User: The target is an ESAT-6-like protein from Micrococcaceae, one of a family of small helical bacterial proteins, and the sequence may be a single domain of it. The binder is a 63-residue minibinder. Both chains are numbered from one.
Target: MSIVQIDVEDLRAKSGAVEGSIGRLQAEVSTMEANLRQLQDTWRGQAAANFQGVLTEWRATQQRVEESLAGIRRAMDAAATQYQDAETANAAMFRF
Starting binder: MREEFRRLVDEFSPGMDEEERRFLDSVDALYEEMLDSGFYSESSEEAKALPRLGIGFIEASAS
Which part of the target is the site?

Reply: The site is a helical face running from about Val18 to Ile72 on the target. Its middle is greasy, with Leu25, Met32, Phe51 and Trp58, while charged residues such as Arg24, Glu28 and Glu57 sit among and around them. The binder covers it with helix 2, helix 3 and the loop between them. Every verdict on binding here comes from a computed estimate of the interface, and the structures are modelled too; nothing is measured.

User: Take E19Y + L30I + E46H. In helix 2, Glu19 rests on the target's Thr31 and hydrogen-bonds to Asn35, while Leu30 covers Ser21, Ile22, Leu25 and Trp58 and its backbone hydrogen-bonds to Ser21. In helix 3, Glu46 lies on Thr61 and Val65. In which direction is this mutant predicted to push binding?

Reply: Downward, so the starting binder remains the working design. Ile30 now meets the target's Glu28, Val29 and Met32, Tyr19 moves to Gln38 and Leu39, and His46 touches Arg64 and Val65. The salt bridge from binder Arg22 to target Glu28 disappears, and losing that charge pairing may contribute.

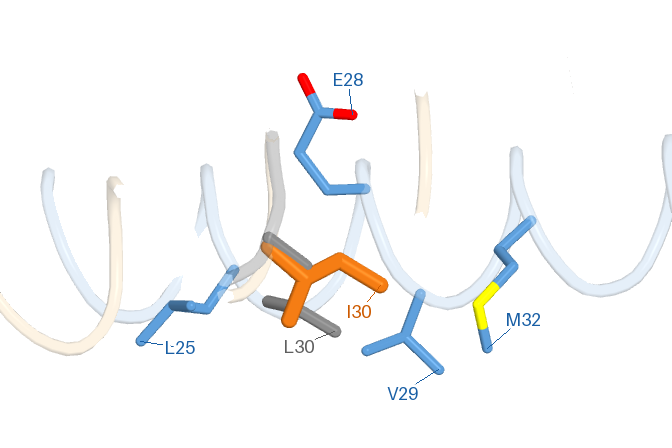
L30I, with the old side chain in gray, the new one in orange and target residues Leu25, Glu28, Val29 and Met32 in blue. In every panel, a dashed line is a polar contact in that particular model; a bond that most other predictions lack is treated as absent in the text.

User: Next, F23L + L30K, both in helix 2. Phe23 covers the target's Leu25, Glu28, Val29 and Met32; Leu30 has the contacts just described. Is the binder expected to become less effective?

Reply: Yes, far less effective, and the working design stands. The model gives no trustworthy placement for either new side chain. Lysine probably suits position 30 badly because it brings a charge to a largely greasy patch.

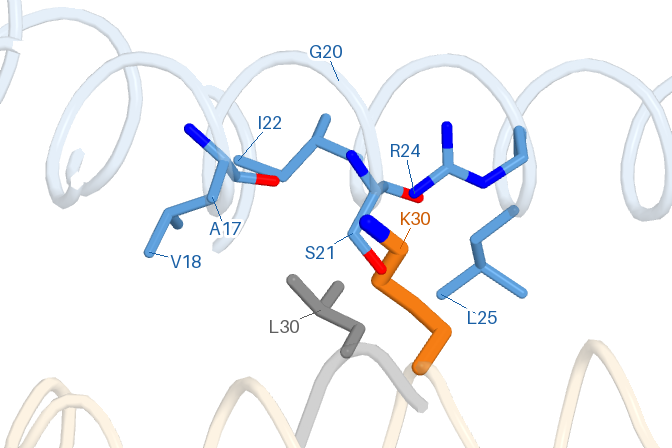
L30K laid onto the earlier pose, near target residues Ser21, Ile22 and Leu25.

User: How does E33V + L50G look for predicted binding? Glu33, in helix 2, lies against the target's Ala17 and Val18, and Leu50, in helix 3, against Trp58.

Reply: Poor; predicted binding deteriorates sharply, and the working design is kept. No reliable contacts can be read for the mutant. Glycine has no side chain to cover Trp58, which may be part of the loss, though the two changes can't be separated.

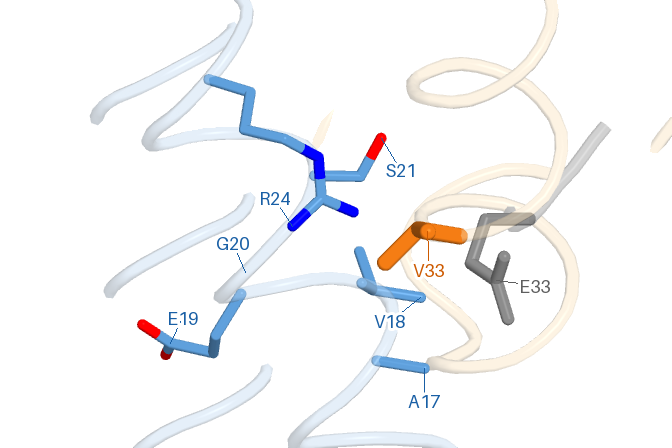
E33V laid onto the earlier pose, near target residues Ala17, Val18 and Ser21.

User: And A29P + L50E? Ala29, in helix 2, only grazes the target's Ser21, while Leu50 covers Trp58. Which way should binding move?

Reply: Steeply downward, by the prediction, so neither change is carried forward. The modelled interface is too uncertain to describe. Either change could be to blame: proline tends to disrupt helices, and glutamate sets a charge against Trp58.

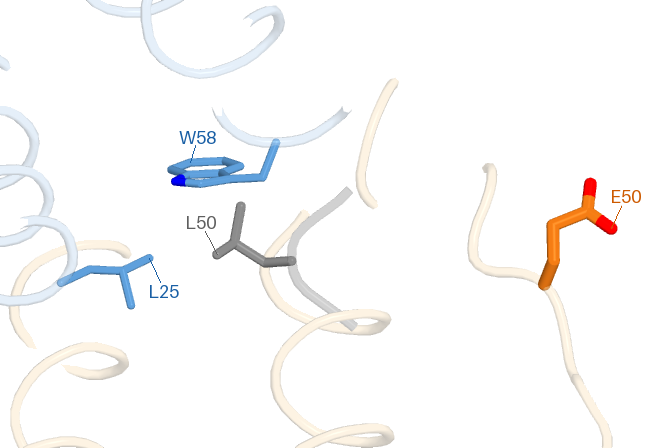
L50E laid onto the earlier pose, near target residues Leu25 and Trp58.

User: Now F23L again, this time with D36E. Phe23 covers Leu25, Glu28, Val29 and Met32 on the target; Asp36, near the end of helix 2, just brushes Lys14. Is this mutant predicted to be less effective?

Reply: No; about equally effective, and the working design is unchanged. Leu23 has only a light touch on Met32, and Glu36 has no lasting target contact. Binder Tyr40 gains a hydrogen bond to target Ser68 but leaves Val65. These contacts look thinner overall, so they don't explain why predicted binding holds level.

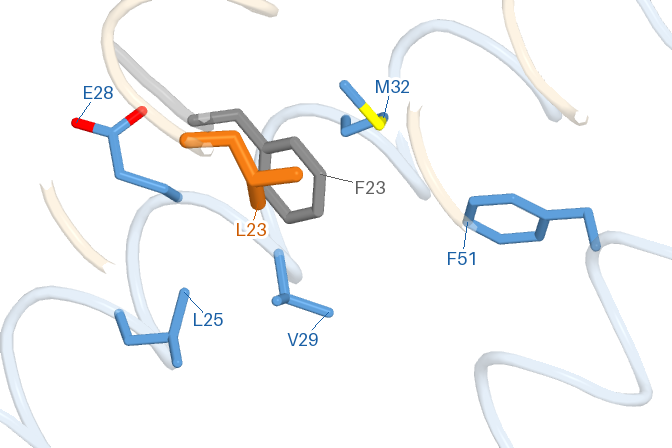
F23L, with target residues Leu25, Glu28, Val29, Met32 and Phe51.

User: How about L50Y + L53V in helix 3? Leu50 covers the target's Trp58, and Leu53 sits among Phe51, Val54, Leu55 and Trp58.

Reply: Poor; a large predicted loss, with the working design retained. The mutant's pose can't be trusted. Size is a plausible reason, since tyrosine is bulkier than leucine and valine is smaller, but the pair hides which matters more.

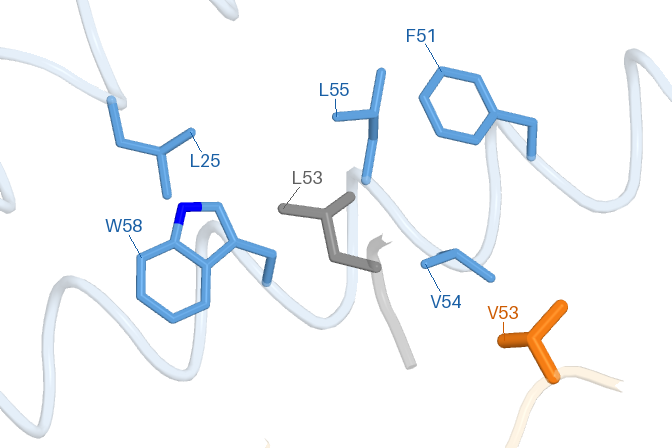
L53V laid onto the earlier pose, near target residues Phe51, Val54, Leu55 and Trp58.

User: Consider E19Q + F23H + E33D, all in helix 2. Glu19 touches Thr31 and hydrogen-bonds to Asn35, Phe23 covers Leu25, Glu28, Val29 and Met32, and Glu33 lies on Ala17 and Val18, all on the target. Which direction is predicted?

Reply: Downward, so the working design carries on as it was. Gln19 and His23 both rest on the target's Met32, while Asp33 keeps its neighbours and adds a hydrogen bond to Ser21. That addition doesn't offset the rest. Histidine is more polar than phenylalanine, which may weaken the greasy contact.

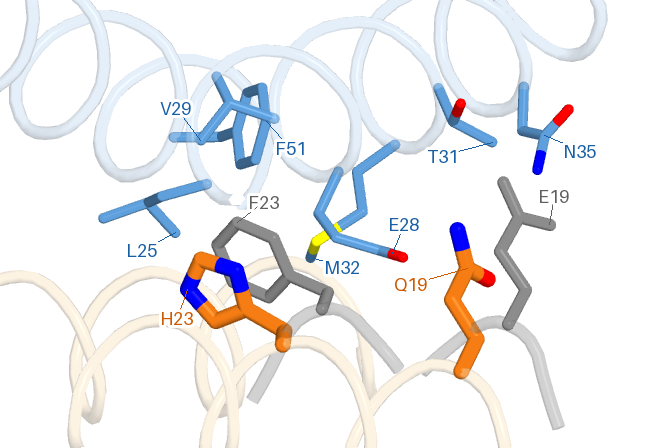
F23H and E19Q, with target residues Leu25, Glu28, Thr31, Met32 and Asn35.

User: In helix 3, E46R + A49S + R52L. Glu46 lies on the target's Thr61 and Val65, Ala49 on Trp58 and Thr61, and Arg52 forms a salt bridge with Glu57. Does the model expect a less effective binder?

Reply: Yes, much less effective, and none of the three changes is kept. The new contacts are too uncertain to read. Leucine can't replace arginine's charge pairing with target Glu57, a likely part of the loss.

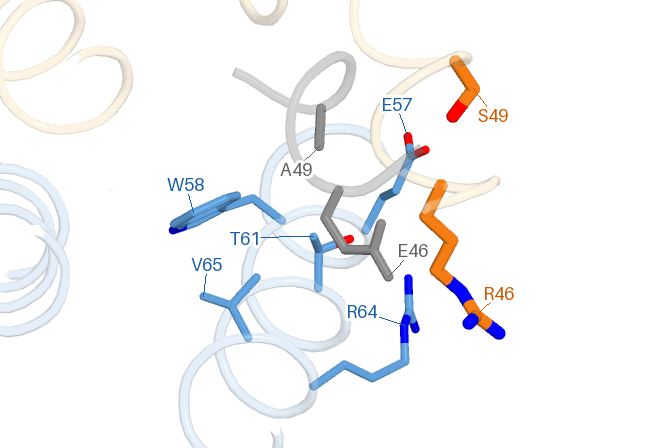
E46R and A49S laid onto the earlier pose, near target residues Trp58, Thr61, Arg64 and Val65.

User: How does M34Q + Y40S look? Met34, in helix 2, lightly touches the target's Val18 and Val65; Tyr40, in the loop, leans on Val65.

Reply: Poor; predicted binding falls heavily, leaving the working design in place. No dependable pose emerges. Both changes give up greasy surface near Val65, which may matter even where the original contact is light.

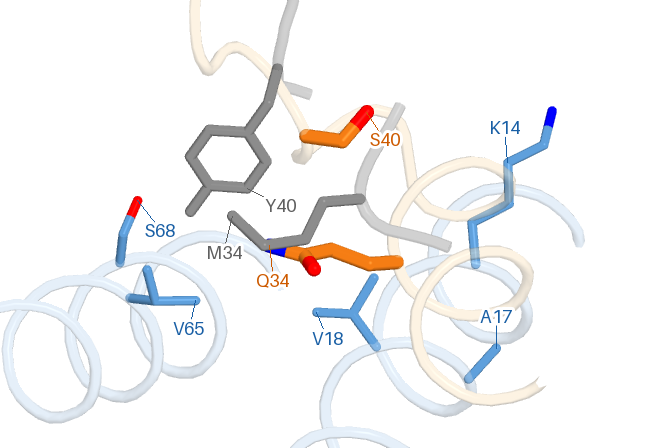
M34Q and Y40S laid onto the earlier pose, near target residues Val18, Val65 and Ser68.

User: Then L30Q + M34T + L50I. Leu30 covers Ser21, Ile22, Leu25 and Trp58, with its backbone bonded to Ser21; Met34 grazes Val18 and Val65; Leu50 covers Trp58. Where does the prediction point?

Reply: Strongly downward, and the working design stays. The mutant has no clear modelled interface. Glutamine and threonine are more polar than the residues they replace, a poor match for the greasy neighbours, but the three changes can't be told apart.

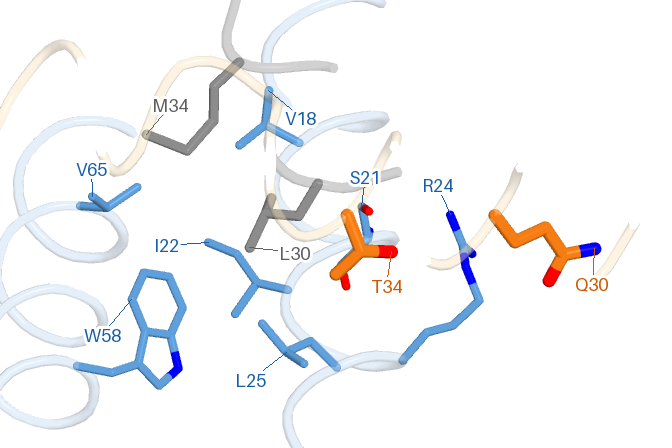
L30Q and M34T laid onto the earlier pose, near target residues Val18, Ile22, Leu25 and Val65.

User: R22H + L50S next. Arg22, in helix 2, pairs its charge with the target's Glu28, and Leu50 covers Trp58. Is that predicted to cost effectiveness?

Reply: Yes, a great deal, so the working design is untouched. Again the placement is unreliable. Serine is smaller and more polar than leucine, so it probably covers Trp58 less well; the share due to histidine is unknown.

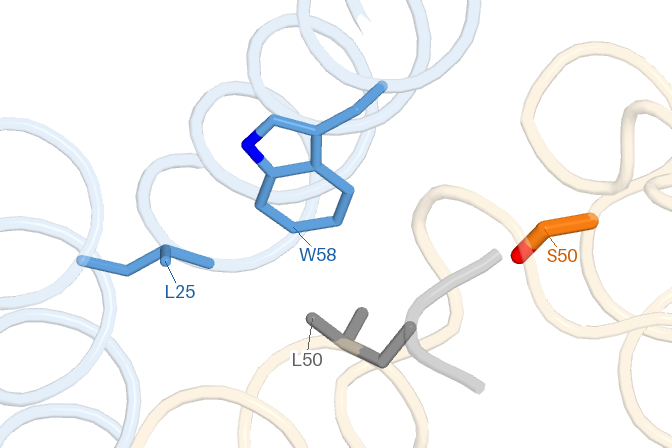
L50S laid onto the earlier pose, near target residues Leu25 and Trp58.

User: What about L30Y + A60F? Leu30 has the contacts already given, and Ala60, near the end of helix 3, touches the target's Trp43, Ala47 and Phe51.

Reply: Promising: predicted binding improves, and both changes enter the working design. Tyr30 keeps Ser21, Ile22 and Leu25 and adds contact and a hydrogen bond with Gln62. Phe60 keeps its neighbours and reaches Leu36 and Ala48. The salt bridge from Arg22 to target Glu28 is lost, yet the mutant comes out ahead. Larger aromatic surfaces may explain the gain, though the credit can't be divided.

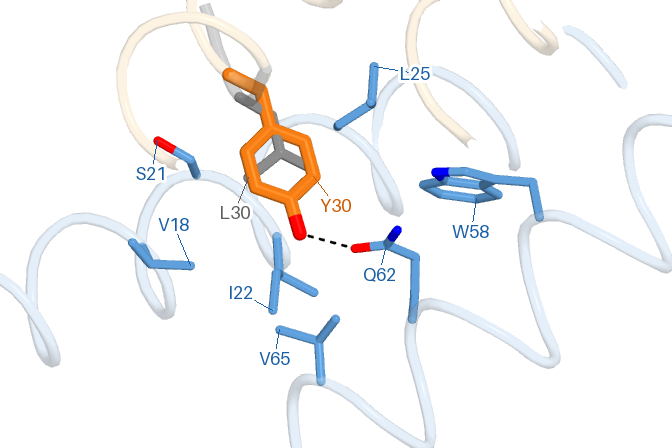
L30Y, with target residues Ser21, Ile22, Leu25, Trp58 and Gln62.

User: With Tyr30 and Phe60 in place, try R2Y + E11R + E33A. Arg2 and Glu11, in helix 1, have no steady contact with the target; Glu33 rests on Ala17. Which way is binding predicted to go?

Reply: Upward, and all three changes join the working design. Tyr2 and Arg11 still make no steady contact. Ala33 now lies by the target's Arg24 and Glu28, Tyr30 reaches Met32, Ser37 meets Leu25, and Asp36 forms a salt bridge with Arg24. Small, uncharged alanine may sit more easily between those opposite charges, but the helix 1 changes can't be ruled out as contributors.

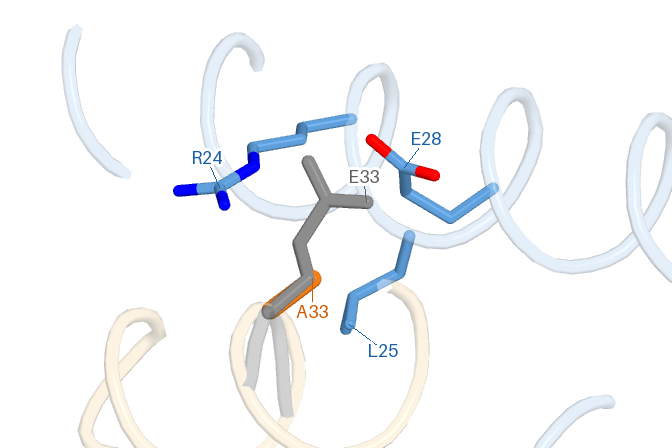
E33A, with target residues Arg24, Leu25 and Glu28.

User: Now A29E + F60V. Ala29 grazes the target's Glu28, and Phe60 covers Trp43, Ala47 and Phe51. Is this mutant expected to be less effective?

Reply: Yes, far less, so Ala29 and Phe60 remain. The modelled contacts are not dependable. Glutamate at 29 would face target Glu28 with a like charge, one possible reason.

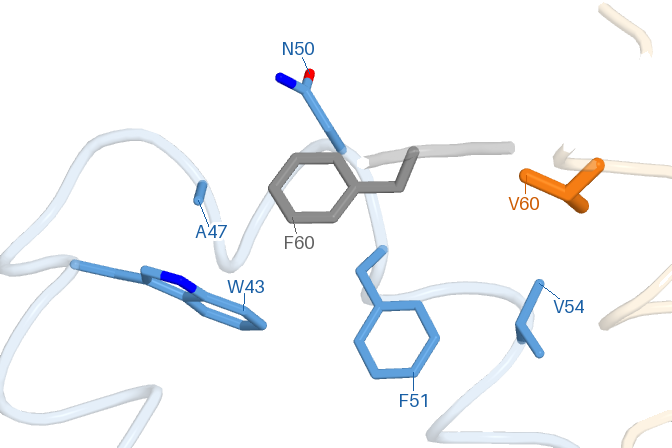
F60V laid onto the earlier pose, near target residues Trp43, Ala47 and Phe51.

User: How do E19V + S26K + F57N look? In helix 2, Glu19 hydrogen-bonds to the target's Gln38 and touches Leu39, and Ser26 hydrogen-bonds to Asn35 and touches Met32. In helix 3, Phe57 covers Leu39, Trp43 and Phe51.

Reply: Poor; a large drop is predicted, and the working design holds. No pose is firm enough to interpret. Polar asparagine is a doubtful replacement among Leu39, Trp43 and Phe51, though all three changes may contribute.

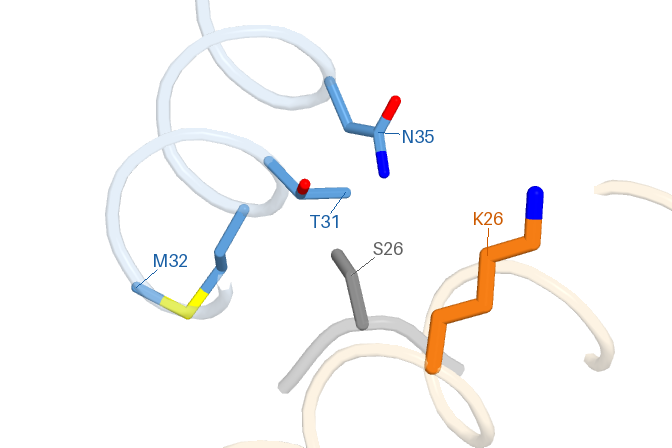
S26K laid onto the earlier pose, near target residues Thr31, Met32 and Asn35.

User: A33R + L53E: Ala33 lies by Arg24 and Glu28 on the target, and Leu53 is set among Phe51, Val54, Leu55 and Trp58. Which direction?

Reply: Sharply downward in the prediction, with neither change retained. The interface can't be resolved with confidence. Glutamate would bring a charge into Leu53's greasy surroundings, a likely problem, but arginine's effect isn't isolated.

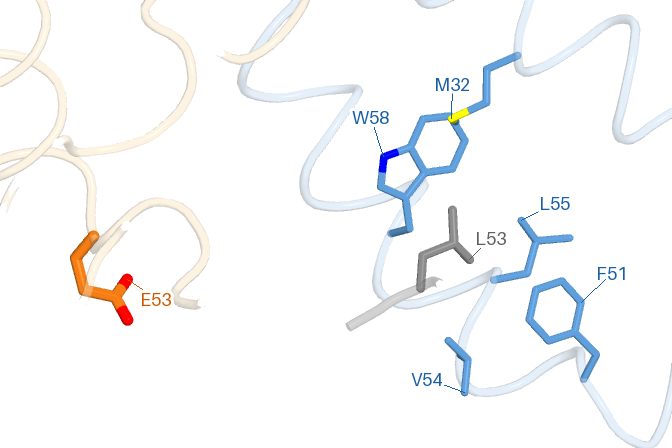
L53E laid onto the earlier pose, near target residues Phe51, Val54, Leu55 and Trp58.

User: Take E20M + E46K + A49S. Glu20, in helix 2, skims the target's Leu39; in helix 3, Glu46 lies on Thr61 and Val65, and Ala49 on Thr61. Does predicted effectiveness suffer?

Reply: Yes, severely, and the working design is kept. The new arrangement is unclear. Lysine reverses the charge at position 46, with target Arg64 close by, so repulsion is a reasonable guess.

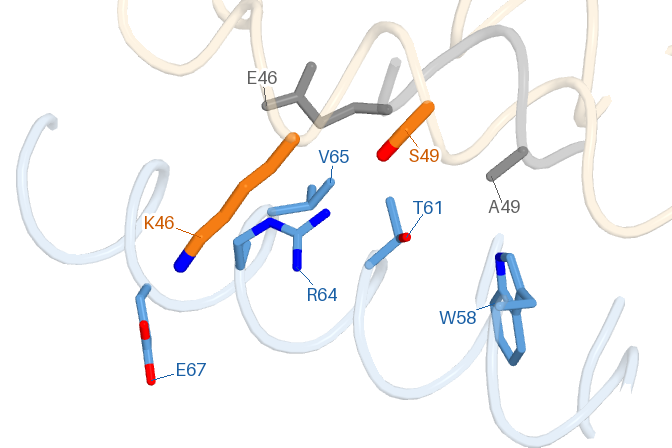
E46K and A49S laid onto the earlier pose, near target residues Thr61, Arg64, Val65 and Glu67.

User: And V27I + A49F + L53Y? Val27, in helix 2, touches the target's Met32; Ala49 touches Thr61; Leu53 sits among Phe51, Val54, Leu55 and Trp58.

Reply: Poor; predicted binding drops a long way, and the working design continues. The mutant yields no convincing pose. All three new side chains are larger, so crowding is plausible.

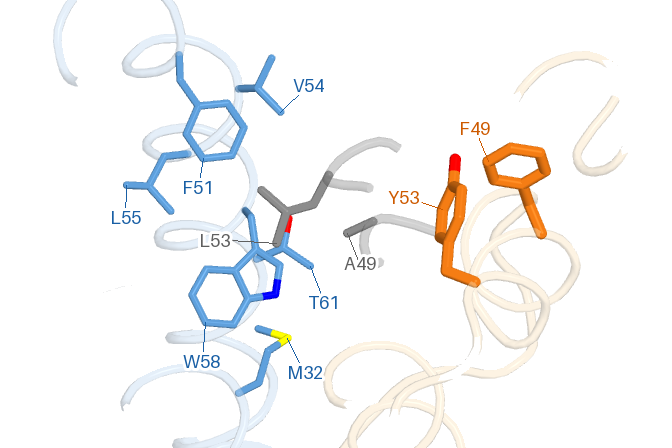
L53Y and A49F laid onto the earlier pose, near target residues Phe51, Leu55, Trp58 and Thr61.

User: Consider R22Y + F57L + F60L. Arg22 now rests on the target's Asn35, Phe57 on Leu39, Trp43 and Phe51, and Phe60 on Trp43, Ala47 and Phe51. Where does binding go?

Reply: Nowhere much; it is predicted to stay about level, so the working design isn't replaced. Tyr22 hydrogen-bonds to Asn35 through its backbone, Leu57 keeps Leu39 and Phe51, and Leu60 touches Trp43 and Ala48. Leucine is still greasy, which may be enough here.

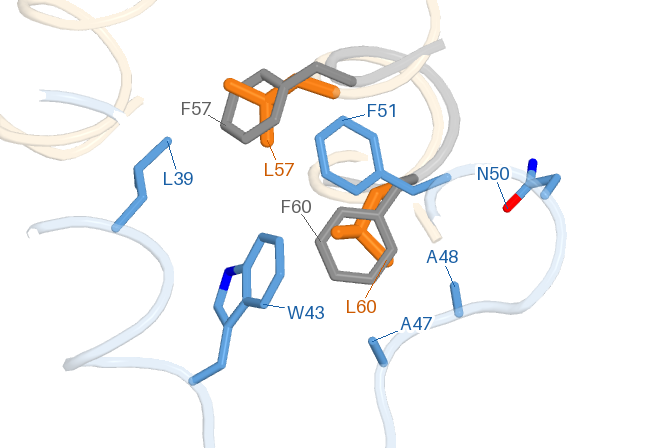
F60L and F57L, with target residues Leu39, Trp43, Ala47, Ala48 and Phe51.

User: Which design is best overall?

Reply: The one carrying L30Y + A60F + R2Y + E11R + E33A, predicted to bind far better than the start, with a confident modelled interface.
Final binder: MYEEFRRLVDRFSPGMDEEERRFLDSVDAYYEAMLDSGFYSESSEEAKALPRLGIGFIEFSAS

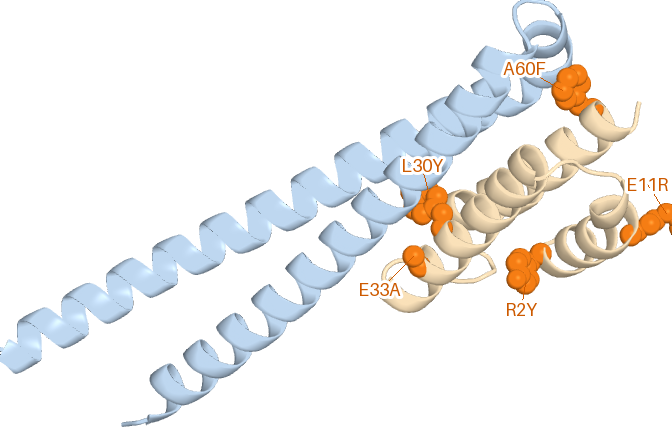
The whole final complex, target in pale blue and binder in pale orange, with the side chains that differ from the start as orange spheres.

User: So what does this target want from a binder?

Reply: The predictions favor a greasy core with well-placed polar contacts. On helix 3, keep leucine at 50 and 53: every replacement tried there, smaller, larger or charged, comes with a large predicted loss, though always alongside other changes. Positions 57 and 60 want greasy side chains for the target's Trp43 and Phe51; phenylalanine serves, and leucine at both holds level. Small Ala49 and negative Glu46 are also worth keeping.

On helix 2, tyrosine is the favored choice at 30, where it meets Leu25 and Met32 and hydrogen-bonds to Gln62; isoleucine, lysine and glutamine all appear in weaker mutants. Position 23 tolerates leucine in one pairing, but histidine appears in a weaker mutant. Alanine suits 33, between Arg24 and Glu28, while Asp36 can pair with Arg24. In the loop, Phe39 and Tyr40 extend the greasy contact. Avoid proline or glutamate at 29, and be wary of new charges facing the greasy core. Most of these lessons come from combined changes, so single changes would be the way to sharpen them.